Interviewer: The target is the HPr domain of DhaM, the phosphoryl donor subunit of the PEP-dependent dihydroxyacetone kinase from Pantoea ananatis.

Its sequence is: ARSVTVTIRNHHGLHVRPASRLVAALAGMNADLVLEKQGQCVKPDSLNQIALLQVRCHDAVTLSASGPDAERALAAFESLAAEDFGEH

The starting nanobody, numbered sequentially along the chain, is: QVQLVESGGGVVQPGRSLRLSCAASGFLSSFYSVGWYRQAPGKQRELVARIFTKDGDTNYADSVKGRFTISRDNSKNTMYLQMNSLKPEDTAVYYCAALEPRGDSVFYAHWGQGTQVTVSS

Structure prediction before any mutation:
Amino acid sequence: ARSVTVTIRNHHGLHVRPASRLVAALAGMNADLVLEKQGQCVKPDSLNQIALLQVRCHDAVTLSASGPDAERALAAFESLAAEDFGEH
Amino acid sequence: QVQLVESGGGVVQPGRSLRLSCAASGFLSSFYSVGWYRQAPGKQRELVARIFTKDGDTNYADSVKGRFTISRDNSKNTMYLQMNSLKPEDTAVYYCAALEPRGDSVFYAHWGQGTQVTVSS
Repeated sequence: ARSVTVTIRNHHGLHVRPASRLVAALAGMNADLVLEKQGQCVKPDSLNQIALLQVRCHDAVTLSASGPDAERALAAFESLAAEDFGEH
Repeated sequence: QVQLVESGGGVVQPGRSLRLSCAASGFLSSFYSVGWYRQAPGKQRELVARIFTKDGDTNYADSVKGRFTISRDNSKNTMYLQMNSLKPEDTAVYYCAALEPRGDSVFYAHWGQGTQVTVSS
């Protein structure tokens, strides 16, 4: 399996709106997920968890995944990041 | 108190191999995941490889995929990183880490003190 690393381009980082879209995109997946920045790890299952990473513009963020939906979770993360989490 | 101790680092020529070991004082099977990170001078710490303990799935950084292999031996409470085809850009301090679940959705990370790997001619 693989991990996926993306660089965050959102001017205000993974603030409430992009973080909410990430939580929603990963919701309900049968997978163990670890989202991390520079070794600090969270489960990406709530806004509060993602906020702990204090992700800013230009930060690299990595998702690791295991389980039946691991590939779907990684693809969803990569696809959402390519759209800057719905912000232009 | 969980302690993680890395060993096996050293100075090697490009193209050679090294095997890192990480001995744990607690049971490796009790963590959510275990893995290796590295930090080169002037760079941020990055994930190299991870094992999810529940089903043994592994994740690798793109830069090491195909060259490095993470493994564990639960009977010895030890995990390993086999590093083949080493390149100068692999030069870094390597840390083992174990991710402990603490309550719902919260992790506590245990870190080793690190072992130096230097790849140079």

Designer: Every structure and every effect on binding discussed here is computed, not measured.

Interviewer: What does Y32S, in the binder's CDR1, do?

Designer: It causes a large predicted loss. The tyrosine lies against target D32, V34 and K43, whereas serine makes no lasting contact. Hydrogen bonds from the binder's CDR2 rearrange too. Serine is probably too small to cover the surface under the ring. The starting design remains the template, the best design so far, on which each variant is built.

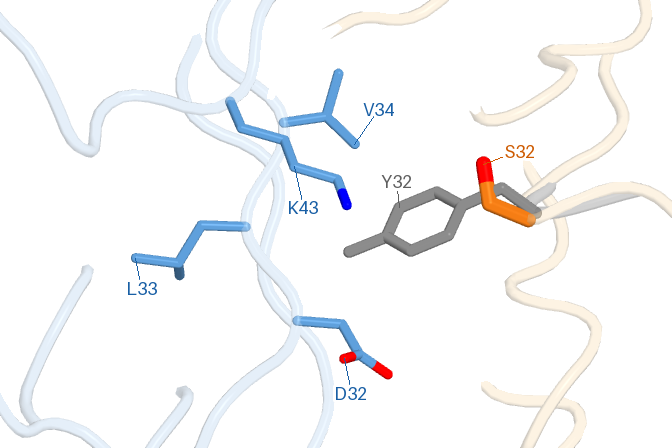
Y32S with target D32, L33, V34 and K43, showing the old side chain in gray, the new one in orange and target residues in blue. Each close-up shows one of several predicted models, with close polar atoms joined by dashes; a bond that most other predictions lack is treated as absent in the text.

Interviewer: How about S105P, in CDR3?

Designer: Predicted binding is much weaker. Serine hydrogen-bonds to target D45 and touches Q49, but with proline no reliable model of the complex emerges. Proline restricts the backbone and lacks an amide hydrogen, so it may disturb the shape of this loop. Serine stays.

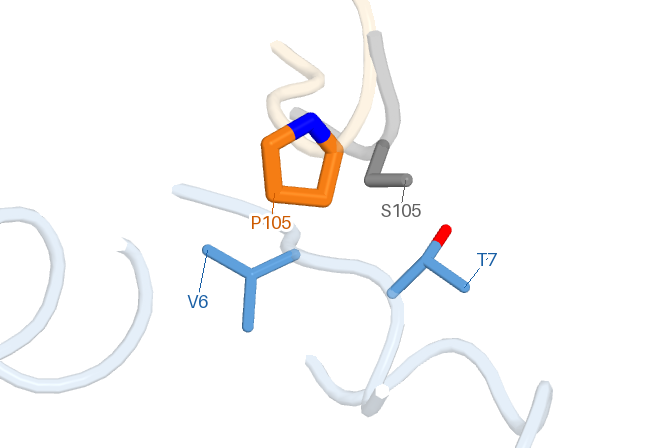
S105P, with the old binder superimposed on the new pose and target V6 and T7 drawn.

Interviewer: And S105Y at the same position?

Designer: Predicted binding is probably reduced, so the template is unchanged. Tyrosine rests against target D45 and Q49 without serine's hydrogen bond. Elsewhere, binder D55 loses its bond to target S66 and sits near the similarly charged target D32, and some framework packing disappears. Accommodating the ring may shift the binder a little.

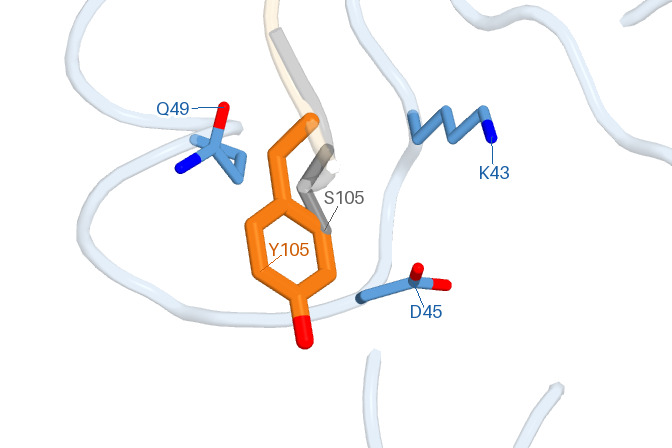
S105Y beside target K43, D45 and Q49.

Interviewer: What happens with R50V, in CDR2?

Designer: There is a large predicted loss, and arginine is retained. It forms a salt bridge with target E36, hydrogen-bonds to S64 and leans on V34. With valine, the binder cannot be placed with confidence. A short, uncharged side chain can supply neither polar interaction, which is a likely cause.

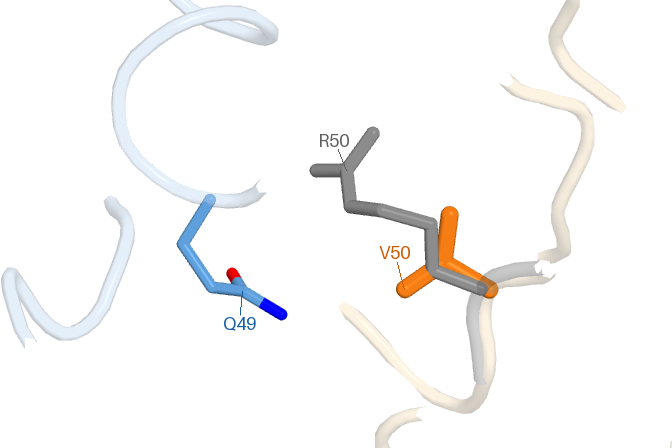
R50V, with the old binder overlaid on the new pose and target Q49 drawn.

Interviewer: What about D104P, in CDR3?

Designer: Predicted binding is slightly improved. The aspartate has no persistent contact with the target, while the proline's backbone accepts a hydrogen bond from target K43. The benefit could come from that bond, from a change in loop shape, or from removing a negative charge on a loop that approaches target D45. This variant becomes the template.

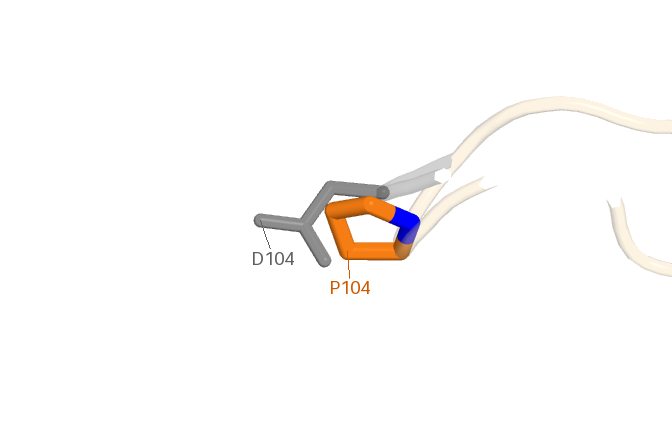
D104P, with no target residue near enough to draw.

Interviewer: What if that proline becomes glycine, P104G?

Designer: Predicted binding is essentially unchanged. The backbone now bonds to target Q49 in place of K43, and binder S105 picks up contact with target K43. Since flexible glycine does about as well as proline, rigidity seems an unlikely explanation for the earlier gain. What they share is a backbone bond and no negative charge. The template keeps proline.

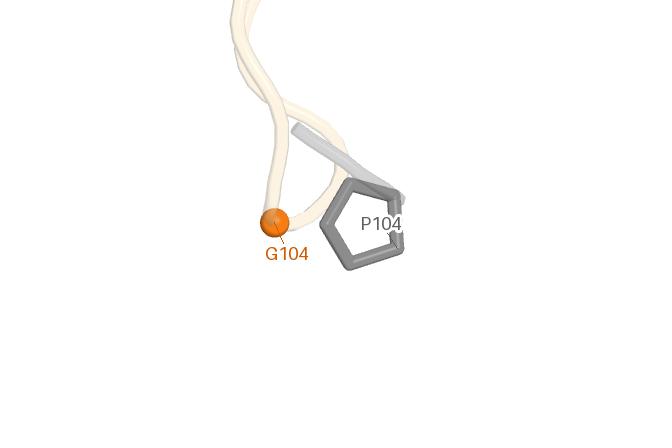
P104G, with no target residue within drawing distance.

Interviewer: How does T58L, in CDR2, fare?

Designer: It makes no appreciable difference to predicted binding. Both residues form a main-chain hydrogen bond with the backbone of target A1, which plausibly explains why the side chain matters little. Binder Y60 loses a bond to target S3, while binder R50 gains packing against target S64. Threonine stays.

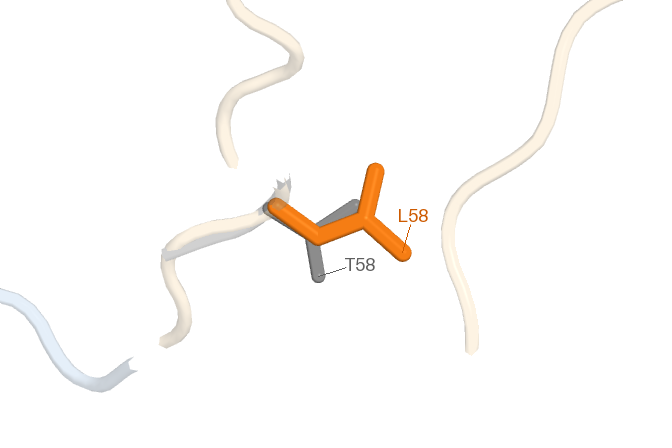
T58L, with no target residue close enough to show.

Interviewer: And F52Q, also in CDR2?

Designer: Predicted binding is greatly reduced. The phenylalanine spreads across target D32, V34, S64, A65 and S66, on the face of the target's strands. Glutamine yields no dependable bound structure. A flexible polar amide is presumably a poor replacement for a broad, flat ring here, and the template keeps F52.

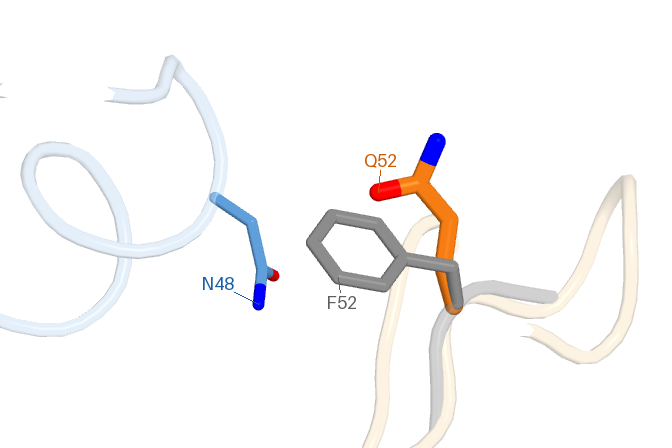
F52Q, with the old binder laid over the new pose and target N48 drawn.

Interviewer: What does F107I do in CDR3?

Designer: It gives a predicted loss and is set aside. Isoleucine still meets target C41, V42 and K43, but misses V34, which the ring reaches. Other contacts shuffle: binder D57 gains a salt bridge with target R2, for example, while binder Q44 loses its bond to target Q38. Being hydrophobic seems insufficient here without the ring's reach and shape.

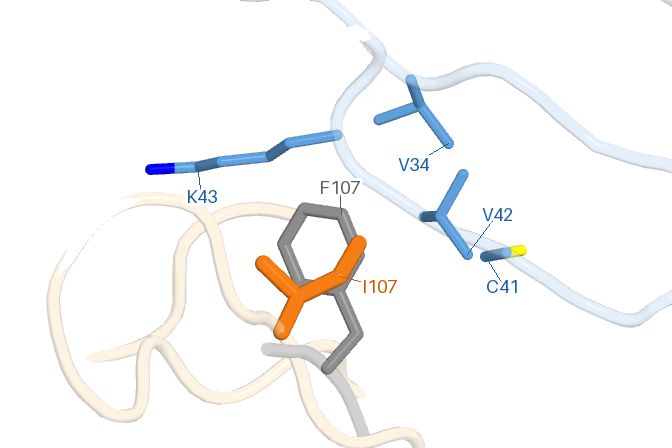
F107I among target V34, C41, V42 and K43.

Interviewer: How does S105P behave now that the template carries P104?

Designer: Predicted binding is weaker again, though the drop is smaller. This time there is a modelled complex, in which proline touches target K43 and Q49 but has no hydrogen bond to D45. Binder L47 and L99 also lose contact with target E36 and V34, respectively. Proline is disfavored in both backgrounds, and serine remains.

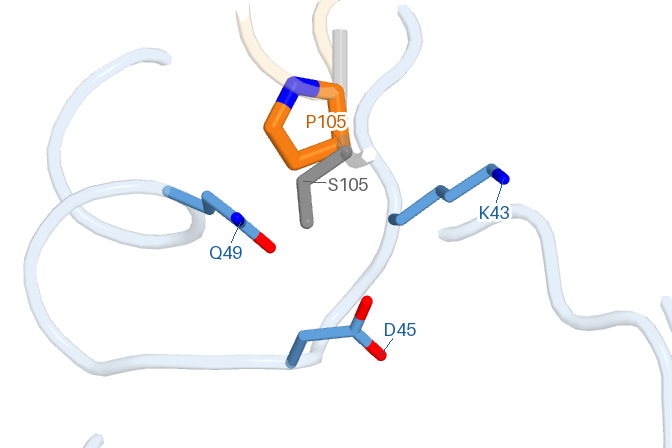
S105P alongside target K43, D45 and Q49.

Interviewer: What about Y108K, further along CDR3?

Designer: Predicted binding is stronger. Neither tyrosine nor lysine keeps hold of any target residue, so the contacts don't explain it. A longer-range attraction to the site's acidic residues is possible, as is an effect on the loop itself. K108 joins P104 in the template.

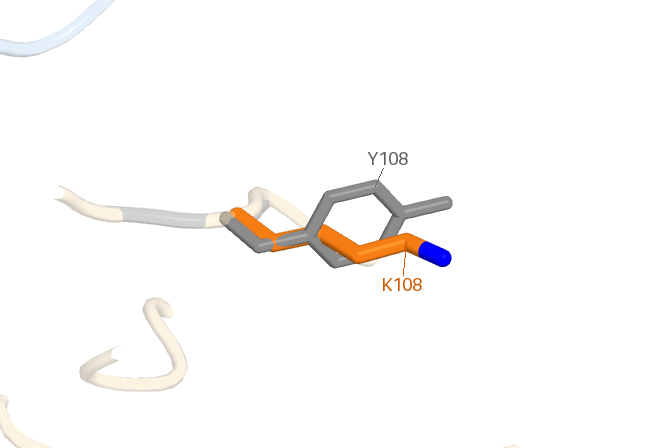
Y108K, with no target residue near enough to appear.

Interviewer: What comes of L99H, near the start of CDR3?

Designer: Predicted binding stays about level. Leucine sits against target V34 and C41. Histidine keeps C41, gives up V34 and hydrogen-bonds to the backbone of target G39. Elsewhere, some packing is lost while binder Q44 and S105 gain hydrogen bonds to the target's backbone. These exchanges may cancel out, and leucine is retained.

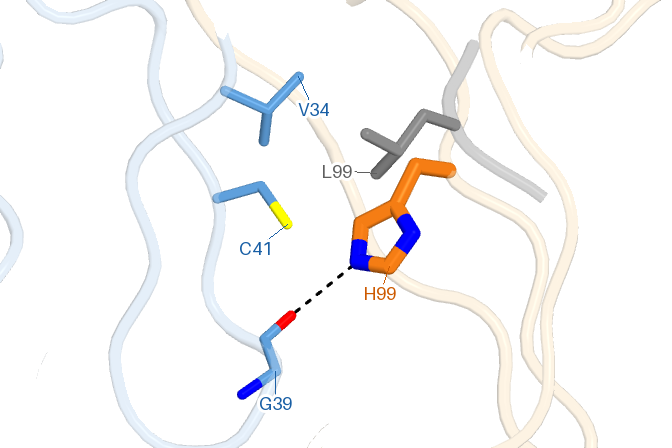
L99H with target V34, G39 and C41.

Interviewer: And S105Q?

Designer: There is neither a clear predicted gain nor a loss. Glutamine preserves the hydrogen bond to target D45 and the contact with Q49, and adds packing against D45, although binder D55 loses its bond to target S66. A longer, flexible polar side chain seems to fit without offering an advantage. The template stands.

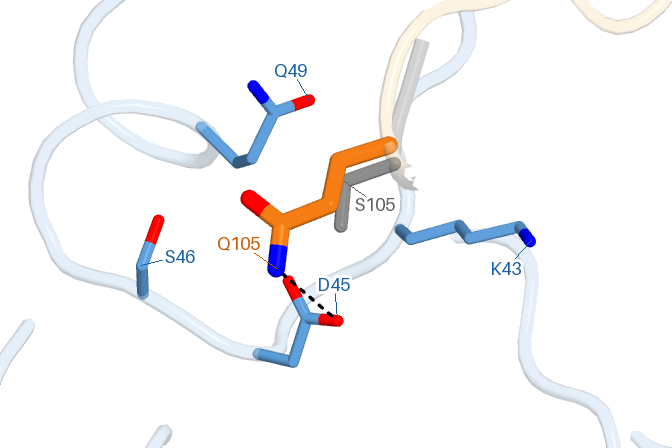
S105Q near target K43, D45, S46 and Q49.

Interviewer: What is the effect of L99F?

Designer: Predicted binding is far weaker, so leucine stays. Where leucine fits against target V34 and C41, phenylalanine leaves the binder with no trustworthy placement. Histidine is tolerated, so a ring as such is unlikely to be the problem. The larger ring, unable to make histidine's hydrogen bond, may crowd this spot.

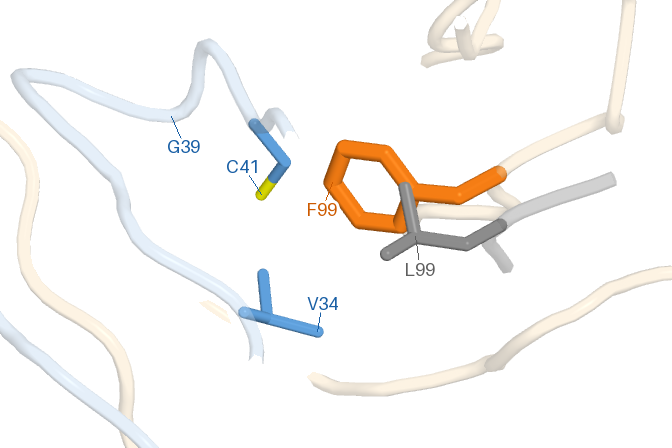
L99F with target V34, G39 and C41 drawn.

Interviewer: How about S105W?

Designer: That brings a large predicted loss and is not kept. The serine's contacts with target D45 and Q49 give way to a complex too uncertain to interpret. Together with the probable loss for tyrosine, this suggests that bulky aromatic side chains fit poorly here.

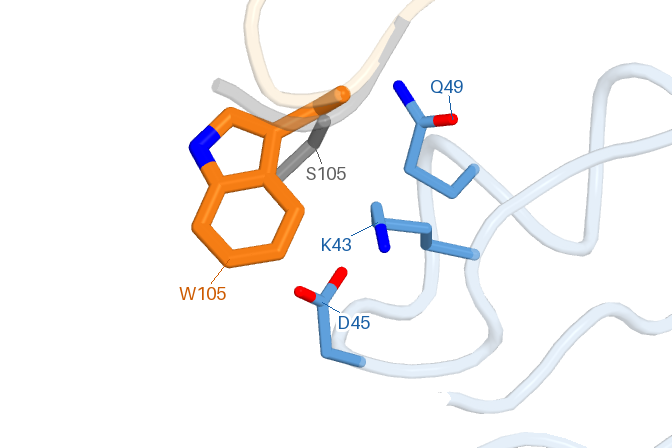
S105W with target K43, D45 and Q49.

Interviewer: What does D55T do in CDR2?

Designer: It produces a predicted gain. Both aspartate and threonine hydrogen-bond to target S66, so no new contact accounts for it. One reading is that threonine keeps the bond while removing a negative charge in the neighborhood of target D32, easing repulsion. The template now carries D55T+D104P+Y108K.

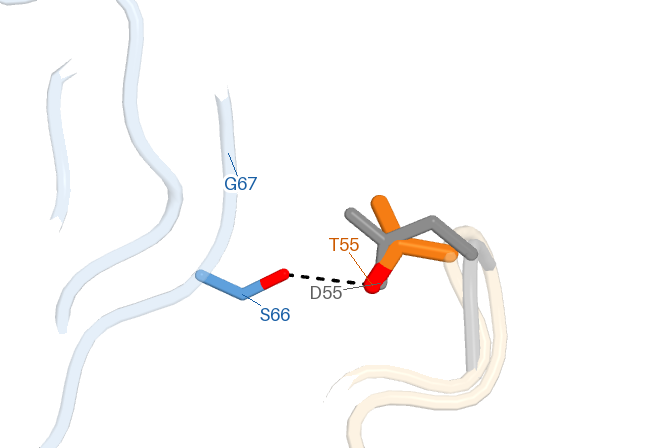
D55T beside target S66 and G67.

Interviewer: And changing that threonine to histidine, T55H?

Designer: Predicted binding is about the same. Histidine trades the bond to target S66 for contact with G67. Among other shifts, binder K54 loses its salt bridge with target D32, and binder Y32 gains a bond to the backbone of target L33. The S66 bond thus looks replaceable, which fits the idea that losing the aspartate's charge is what helps. Threonine stays.

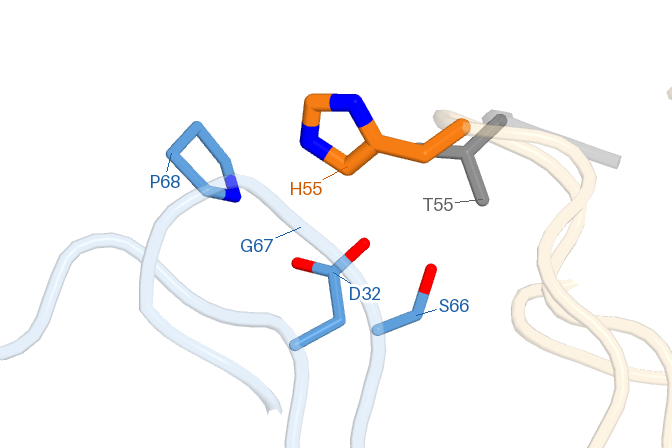
T55H with target D32, S66, G67 and P68.

Interviewer: What happens with S105L?

Designer: It leaves predicted binding effectively unchanged, and serine is kept. Leucine preserves the template's backbone hydrogen bond to target Q49, but loses the packing there and the bond to D45. Binder F107 also slips off target V34. The D45 bond therefore seems dispensable, and its absence alone is unlikely to explain the results with proline or the aromatics.

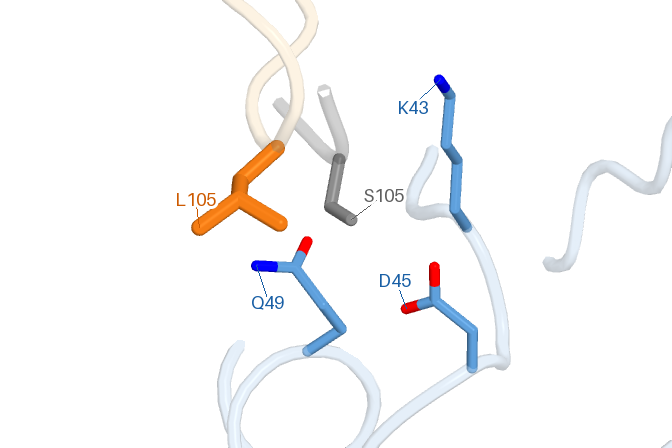
S105L next to target K43, D45 and Q49.

Interviewer: Which design comes out best overall?

Designer: The one carrying D55T+D104P+Y108K. Its predicted binding is much stronger than the starting design's, and its interface is modelled with confidence.

Its sequence is: QVQLVESGGGVVQPGRSLRLSCAASGFLSSFYSVGWYRQAPGKQRELVARIFTKTGDTNYADSVKGRFTISRDNSKNTMYLQMNSLKPEDTAVYYCAALEPRGPSVFKAHWGQGTQVTVSS

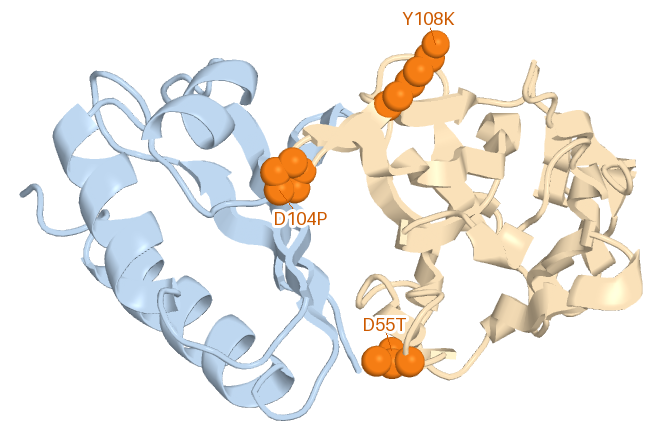
The whole final complex, with the target in pale blue, the binder in pale orange and the side chains of D55T+D104P+Y108K as orange spheres.

Interviewer: So what does this target want from a binder?

Designer: The predictions favor aromatic cover over the strand surface around target V34, supplied by binder Y32, F52 and F107, together with R50 to pair with target E36. The replacement tried at each of these positions reduces predicted binding. At binder position 99, beside target C41, they favor a medium-sized residue, leucine or histidine, over phenylalanine.

Around that center, the modelled interface includes framework contacts from binder Y37, Q44, L47 and W111, and salt bridges from binder K54 and D62 to target D32 and R2, though no variant tests these directly. Binder position 58 bonds through its backbone and accepts threonine or leucine. Position 105 accepts serine, glutamine or leucine, but the predictions argue against proline, tryptophan and probably tyrosine.

The predicted gains lie at the binder's margins: threonine or histidine at 55 and proline or glycine at 104, in place of aspartates, and lysine at 108. Each makes the binder less negative or more positive, although charge as the cause remains an inference. Overall, the predictions favor preserving the aromatic center and its arginine, avoiding extra ring bulk at 99 and 105, and keeping aspartate out of 55 and 104.